The target was a DUF424 family protein from a Thermoplasmata archaeon.

Target sequence: MIYVKVHKRQGHICAAACDEELLGETLEEEPYCVTIKNEFFGGELVDDEDKATSALFQRSSSLNLFGERAVALAIEAGCIDPDNVVRIKGVPHAQMFAI

Starting nanobody sequence, numbered sequentially along the chain: QVQLVESGGGPVEAGGSLRLSCAASGRLSGNDLLAWFRQAPGKEREFLSVLNWAGGTLSIADSVKGRFTMSRDPAKITVYLQMNGLKPEDTAVYYCAAVDGLGPVFFAFPGDYADWGQGTQVTVSS

Modelled complex:
């Protein structure tokens, strides 16, 4: 299961997603110190292969993703280049910004 | 909080180049976003470019793609905007802005950025 939260402004969509167990965790590894905050990531729980979430990612203006399952879904949706995934304490993280 | 100070603006002839600097004081983390905006007289602030402090440039606006390049120097805690092929319509006050990248930031919206510099004027003569 993964958490997915939608943030909307004036027709633009930001989707934040993380693996279920990562919500609320703090990851510290130079140059990163990040907390996977409930306010940003704490949305609906969905299946790791949820088609509606895949489609959401494809129409989003930005993506912020933590975890193997969340990142894999976005890669499979064609939204994230695997070469742009970074690891923080072994946890994959990826972002996408579209104009 | 991060204090930001822009420099490097000034008059320049059309077709010319300038490099703007934005020096940060205080602590930056790898997930901080640094962005350049500009504001021409009578217009809204326009997004130009954003980078992630650890990872480099994440986006650049189509209106300046190919002419403007954003970069950083971690040793000087500074971001740059290299502007080439300048046109009179590039005349504006140029601003540097910063925000924590792990929030609901729509990078093109100035209201999402927490810290701003004072701006530096760029004036392109024909």
């Amino acid at each position: 299961m993964i958490y997915v939260k939608v943030h909307k402004r004036q027709g633009h969509i930001c989707a934040a997603a993380c693996d279920e167990e990562l919500l609320g965790e703090t990851l510290e590894e130079e140059p990163y110190c990040v907390t996977i905050k409930n306010e940003f990531f704490g949305g609906e729980l969905v299946d790791d292969e949820d088609k509606a979430t895949s489609a959401l990612f494809q129409r989003s203006s930005s993506l912020n993703l933590f975890g193997e399952r969340a990142v894999a879904l976005a890669i499979e949706a064609g939204c994230i280049d695997p070469d742009n995934v970074v690891r923080i304490k072994g946890v994959p993280h990826a972002q996408m910004f579209a104009i | 909080q991060v204090q930001l100070v822009e420099s490097g603006g000034g008059p320049v002839e059309a077709g010319g180049s300038l490099r703007l600097s934005c020096a940060a004081s205080g602590r930056l983390s790898g997930n901080d976003l640094l962005a350049w905006f500009r504001q021409a007289p009578g217009k809204e602030r326009e997004f130009l470019s954003v980078l992630n402090w650890a990872g480099g440039t994440l986006s650049i606006a189509d209106s300046v793609k190919g002419r403007f390049t954003m970069s950083r120097d971690p040793a000087k805690i500074t971001v740059y905007l290299q502007m080439n092929g300048l046109k009179p319509e590039d005349t504006a006050v140029y601003y540097c802005a910063a925000v924590d990248g792990l929030g609901p930031v729509f990078f093109a919206f100035p209201g999402d950025y927490a810290d701003w510099g004072q701006g530096t004027q760029v004036t392109v003569s024909s």

All structures and effects on binding were computed, and none was tested by experiment.

The first variant carried L58V in CDR2 of the binder, where leucine had rested against target F97. The predicted effect was positive, and the variant became the running best. V58 made no lasting contact, but binder N52, S59 and F107 gained packing against target F97, I99 and S62, respectively. The shorter side chain may have let the surrounding residues settle closer to the target.

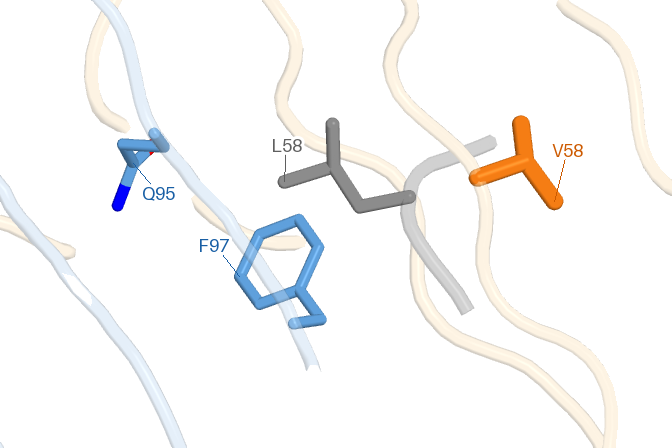
L58V is shown near target Q95 and F97, with the old side chain in gray, the new one in orange and target residues in blue. Here and below, any dashes link polar atoms that lie close in one sampled model; the text follows the consensus of the predictions, so the two can differ.

F109L replaced a CDR3 phenylalanine that lay against target R9 and H12. This substitution was expected to reduce affinity and was not kept. Leucine only grazed target R9 and Q10, and binder F107 lost its contact with target S62, although binder T57 gained a hydrogen bond to the backbone of target Q95. A broad aromatic ring probably suited the flat faces of arginine and histidine better than a branched aliphatic group did.

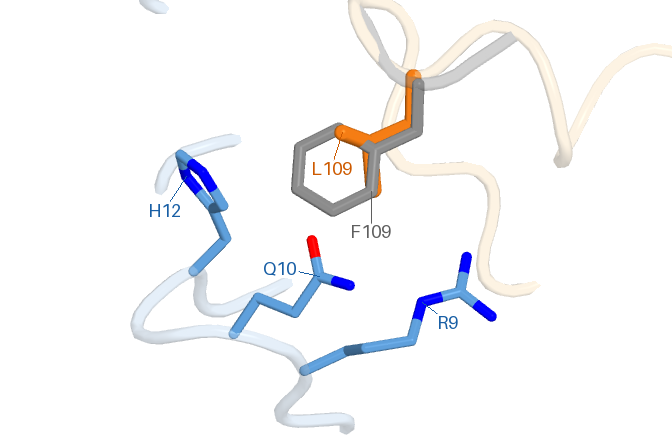
F109L is shown with target R9, Q10 and H12.

The next variant combined N52K/F106R/F107P. In CDR2, N52 had hydrogen-bonded to target Q95 and packed against it and F97. In CDR3, F106 had covered target H7 to R9 and H12 to C14, while F107 had touched target S62, F97 and I99. The calculation strongly favored the combination, and all three substitutions joined L58V in the running best.

K52 kept the bond to target Q95, P107 still met target F97 and I99, and R106 lay against target H12 and R9, despite sharing the latter's positive charge. Several packing contacts disappeared, but new hydrogen bonds linked binder S29 to the backbone of target C33, and binder N31 and the G101 backbone to target Q95. A reshaped CDR3 may have allowed a better polar fit, though no single substitution could be given the credit.

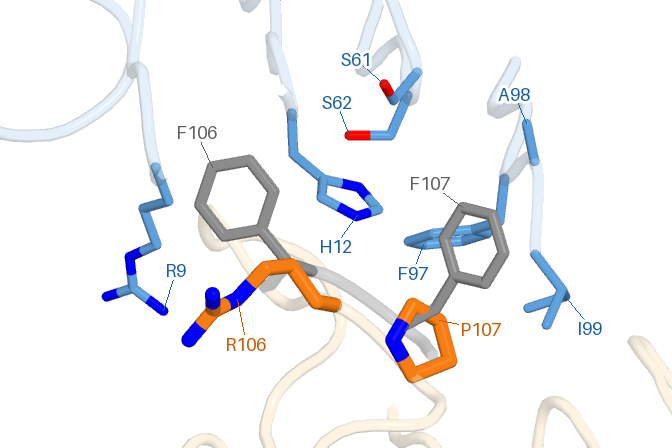
F106R and F107P are shown with target R9, H12, S62, F97 and I99.

F109L was then tried in this new background, where F109 only brushed target H12. The predicted effect was strongly negative. L109 had no steady partner, and binder N31 lost its packing with target Y32 and its bond to target Q95, although other contacts formed, including hydrogen bonds to target H93 and N64. Phenylalanine was preferred in both backgrounds, perhaps because it supported the CDR3 conformation as well as touching the target.

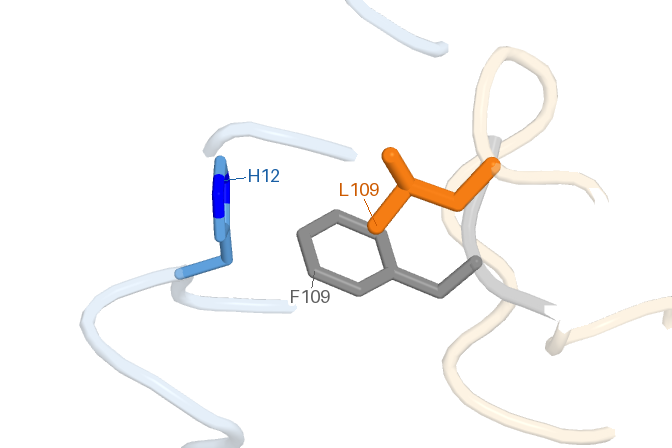
F109L is shown beside target H12.

In CDR1, N31V replaced an asparagine that touched target Y32 and hydrogen-bonded to target H93 and Q95. Predicted affinity was essentially unchanged, and the running best kept N31. Valine packed against target Y32 and V34, while nearby hydrogen bonds rearranged. The added nonpolar contact may have roughly compensated for the loss of the amide's bonds.

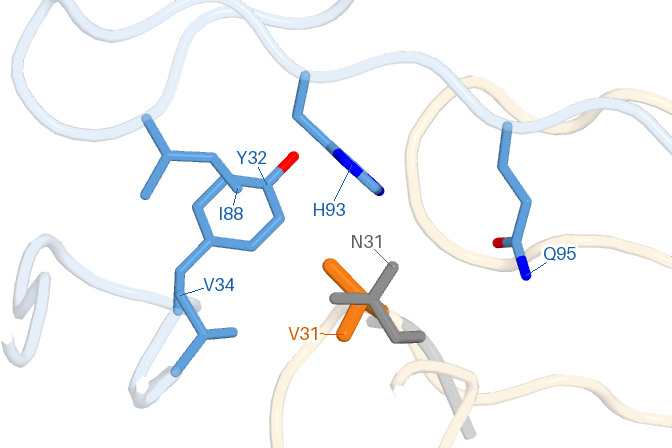
N31V is shown with target Y32, V34, H93 and Q95.

L33K put lysine in place of the CDR1 leucine that leaned on target F97. It was expected to reduce affinity greatly. The variant could not be placed on the target with confidence, so its contacts were unknown. A likely cause was the cost of removing water from a charged group at a hydrophobic contact.

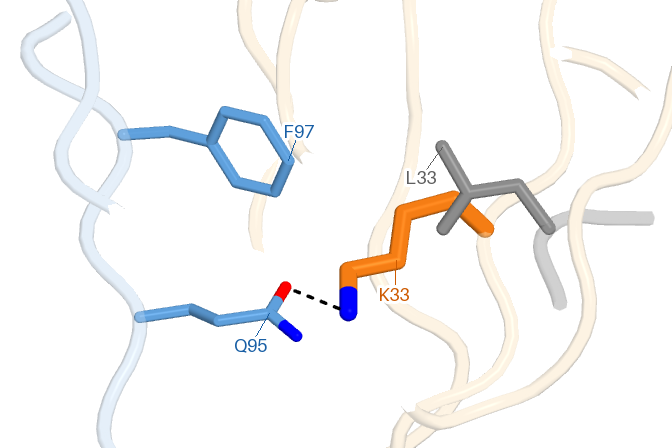
L33K is shown near target Q95 and F97.

L102F changed the CDR3 leucine that nestled against target V34 and F66. The calculation strongly disfavored it and gave no reliable binding arrangement. Since both side chains are hydrophobic, the difficulty was probably shape, with the rigid ring too bulky for the space.

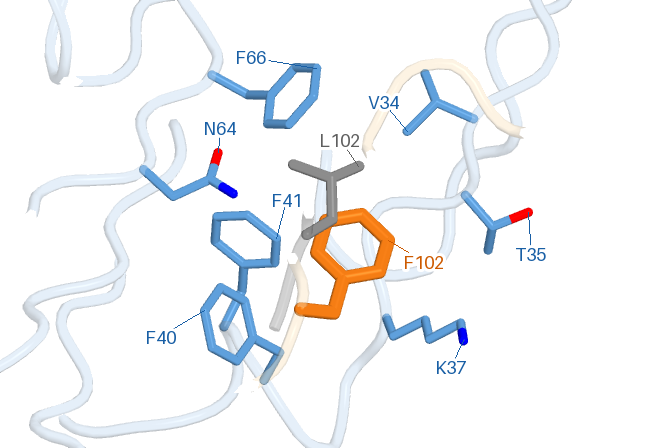
L102F is shown with target V34, F40, F41, N64 and F66.

At the same position, L102M offered target V34 and F66 a flexible, unbranched side chain. The predicted effect was negative, though less severe than with phenylalanine. Methionine kept both contacts and also reached target F41, and hydrogen bonds to target H93 and N64 appeared elsewhere. More contacts therefore did not guarantee a better prediction. Leucine may have filled the site more snugly, with less freedom of motion to lose on binding.

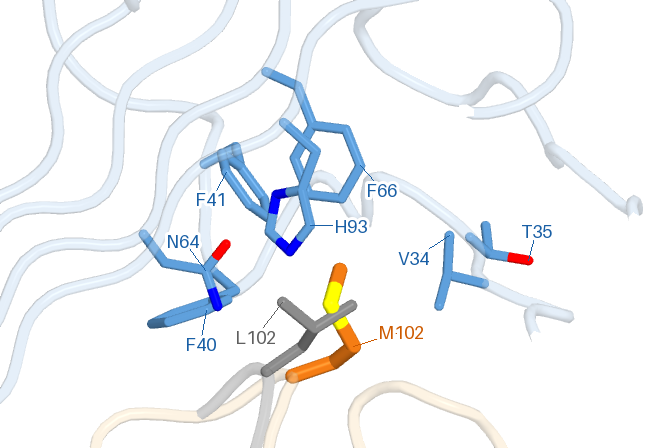
L102M is shown with target V34, F41 and F66.

G103Y added a large ring to CDR3 where glycine had lightly touched target C14, F40 and N64. It was strongly disfavored by the calculation. The binder shifted on the target, and tyrosine only skimmed target K37 and F40. Binder G30 lost its backbone bond with target P31, and binder N31 lost its contacts with target Y32 and Q95. Glycine probably allowed a close approach or a tight turn that tyrosine could not match, with consequences reaching into CDR1.

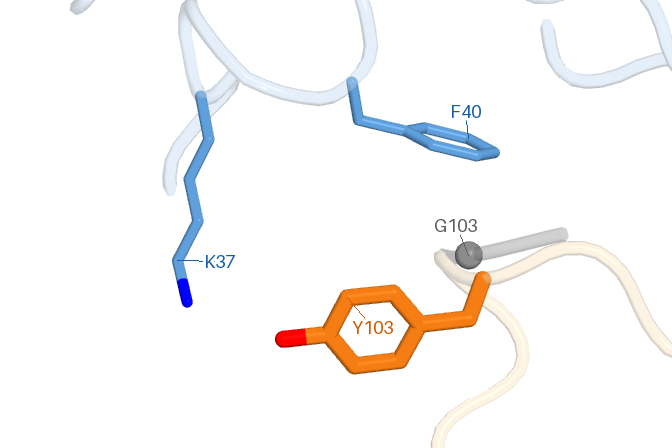
G103Y is shown beside target K37 and F40.

S29T/G30L/L102G altered two loops together. Binder S29 and G30 had hydrogen-bonded to the target backbone at C33 and P31, respectively, and L102 had packed against target V34 and F66. The combination was expected to reduce affinity sharply, and no dependable model of the complex emerged. Emptying the leucine's site or crowding the CDR1 backbone could each have been responsible, but the effects could not be separated.

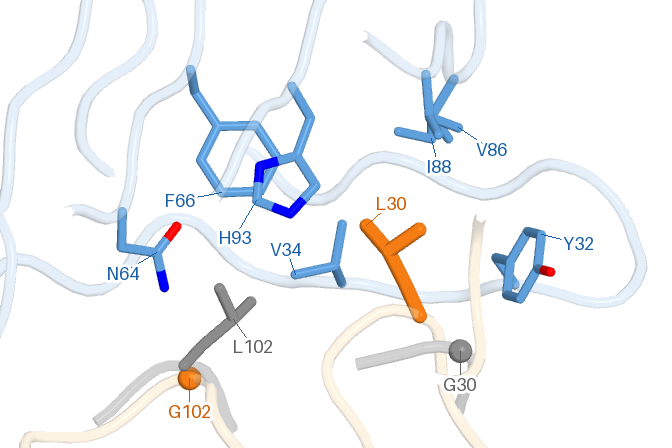
G30L and L102G are shown with target Y32, V34, N64 and F66.

P104E replaced a CDR3 proline that sat against target H7, C14 and F40 and bonded through its backbone to target R9. The predicted effect was large and negative. Glutamate retained the backbone bond and the H7 contact but lost target C14 and F40, and it formed no salt bridge with R9. This largely nonpolar patch seemed to suit a compact ring, which may also have stiffened the loop.

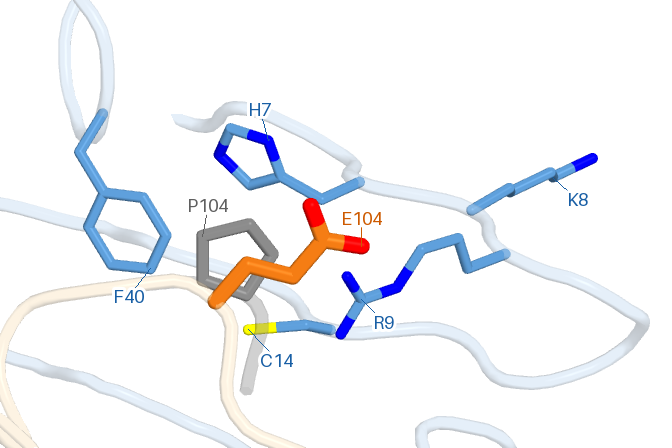
P104E is shown with target H7, R9, C14 and F40.

N31Q lengthened by one carbon the binder side chain that touched target Y32 and bonded to target H93 and Q95. The calculation disfavored the change. Glutamine lost all three partners and lay against target V34 instead, while binder L102 gained contact with target F40. The longer amide probably no longer lined up with its partners, and unlike valine it also failed to keep the packing against Y32.

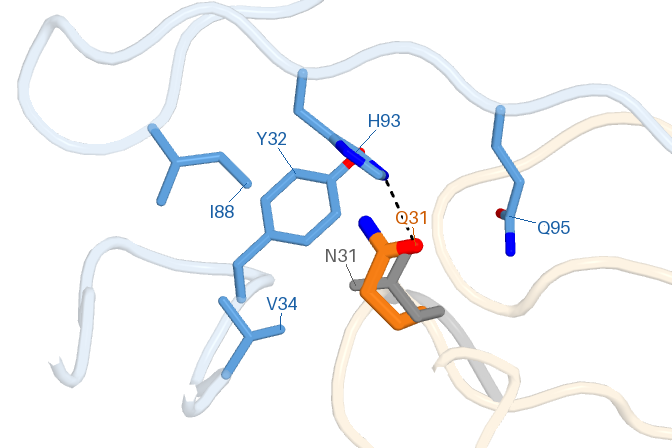
N31Q is shown with target Y32, V34, H93 and Q95.

S29Y introduced an aromatic ring into CDR1 where serine had hydrogen-bonded to the backbone of target C33. It was expected to enhance affinity and was carried into the running best. Tyrosine packed against C33 in place of the hydrogen bond, with no contacts gained or lost elsewhere. The surface covered by the ring may have been worth more than a bond for which water could compete.

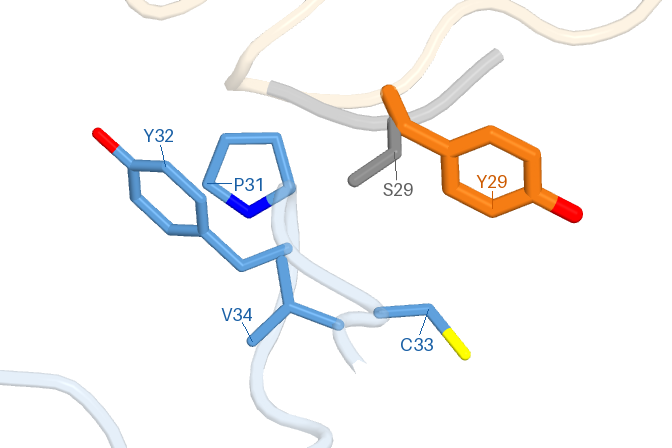
S29Y is shown with target P31, Y32, C33 and V34.

The next variant carried L28S/P104V/R106Q. Binder L28 had grazed target P31, P104 had contacted target H7, R9, C14 and F40, and R106 had lain against target R9 and H12. The predicted effect was strongly negative. S28 made no lasting contact, V104 made only glancing ones and lacked the backbone bond to R9, and Q106 packed against and hydrogen-bonded to H12. Binder N31 also parted from target Y32 and Q95. Given the P104E result, loss of the proline was a plausible cause, although this variant did not isolate it.

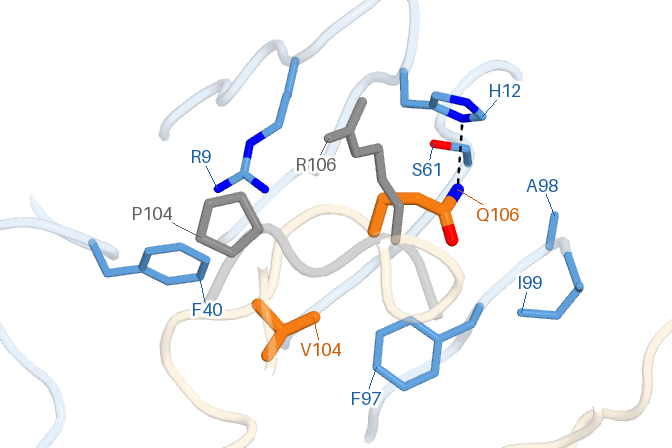
P104V and R106Q are shown with target R9, H12, F40 and F97.

V99D changed a CDR3 valine that had no persistent contact with the target. The calculation strongly disfavored it. Aspartate found no partner either, and nearby contacts were reshuffled, with binder N31 losing its bond to target Q95 and binder V105 gaining packing against target F97. These changes did not readily explain so large a penalty. Valine may have supported the loop from within, in a setting unsuited to a charge.

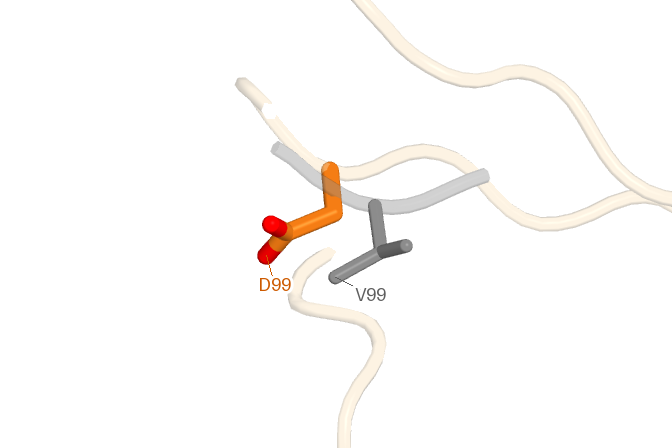
V99D is shown with no target residue close enough to be drawn.

G101P replaced the CDR3 glycine whose backbone hydrogen-bonded to target Q95. It was expected to reduce affinity substantially, and the binder's position on the target became uncertain. Proline lacks a backbone NH and permits few backbone angles, so it may have disrupted the hydrogen bonding, the loop's shape or both.

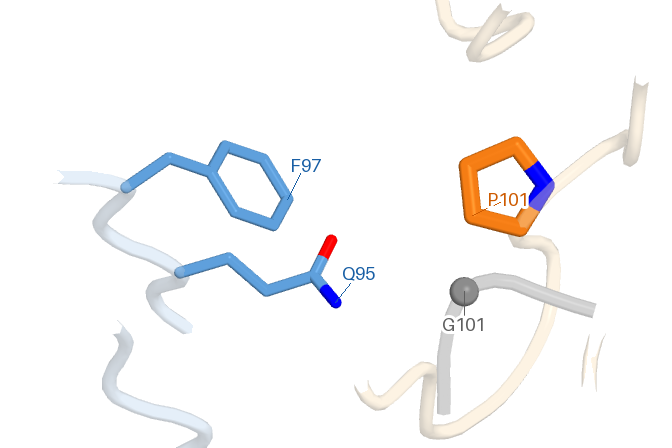
G101P is shown near target Q95 and F97.

L33A shortened the binder leucine beside target F97 to a methyl group. The predicted effect was strongly negative, and no trustworthy arrangement of the complex was found. Together with L33K, this suggested that the position needed nonpolar bulk, since neither a long charged side chain nor a small nonpolar one could stand in for leucine.

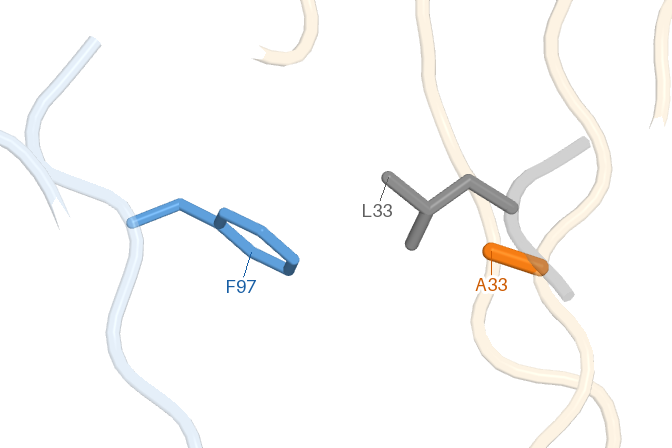
L33A is shown beside target F97.

A54L enlarged a CDR2 alanine that rested on target Y32. The variant was strongly disfavored by the calculation. Leucine kept that contact and reached target V86, and binder K52 gained contacts with target H93 and Q95. However, binder G30 lost its backbone bond with target P31, and binder N31 lost its contacts with target Y32 and H93. The extra bulk probably pushed CDR1 out of place.

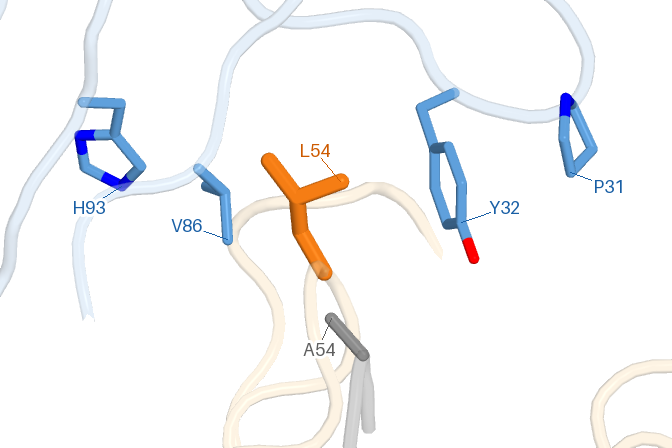
A54L is shown with target P31, Y32, V86 and H93.

The best design overall carried S29Y/N52K/L58V/F106R/F107P. It was expected to have much higher affinity than the starting nanobody, and its interface was modeled with confidence.

Final sequence: QVQLVESGGGPVEAGGSLRLSCAASGRLYGNDLLAWFRQAPGKEREFLSVLKWAGGTVSIADSVKGRFTMSRDPAKITVYLQMNGLKPEDTAVYYCAAVDGLGPVRPAFPGDYADWGQGTQVTVSS

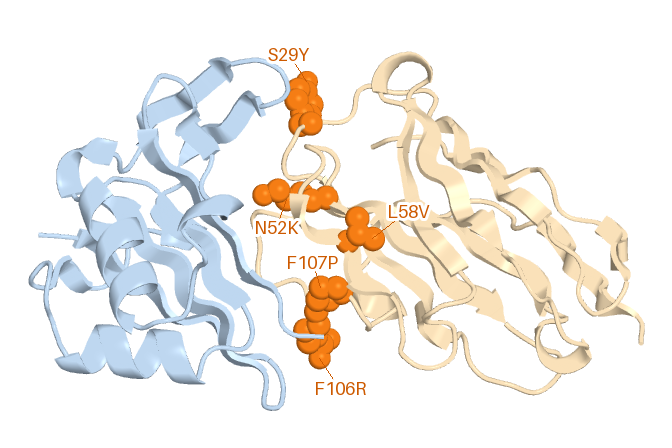
The whole final complex is shown with the target in pale blue, the binder in pale orange and the side chains that differ from the start as orange spheres.

For this target, the predictions favored closely fitted nonpolar side chains at three patches. Binder L102 met target V34 and F66, and binder P104 met target H7, C14 and F40. Binder L33 and P107 covered target F97, with P107, F47 and S59 lying against neighboring target I99. Around these patches, binder N31, K52 and the G101 backbone hydrogen-bonded to target Q95, although valine was tolerated at position 31. Salt bridges joined binder R27 to target E30 and binder D112 to target R9. Along target P31 to C33, the preferred binder offered an aromatic ring at 29, a backbone hydrogen bond from G30 and a small side chain at 54. The calculation also preferred phenylalanine to leucine at 109, near target H12, and valine to leucine at 58, while K52, R106 and P107 were supported only as a set.

The predictions argued against placing charge at binder positions 33, 99 or 104, shrinking L33, reshaping L102, adding bulk at 54 or 103, or putting proline at 101. Several disfavored variants gained contacts while loosening those of CDR1, so a new contact was best judged together with what it displaced.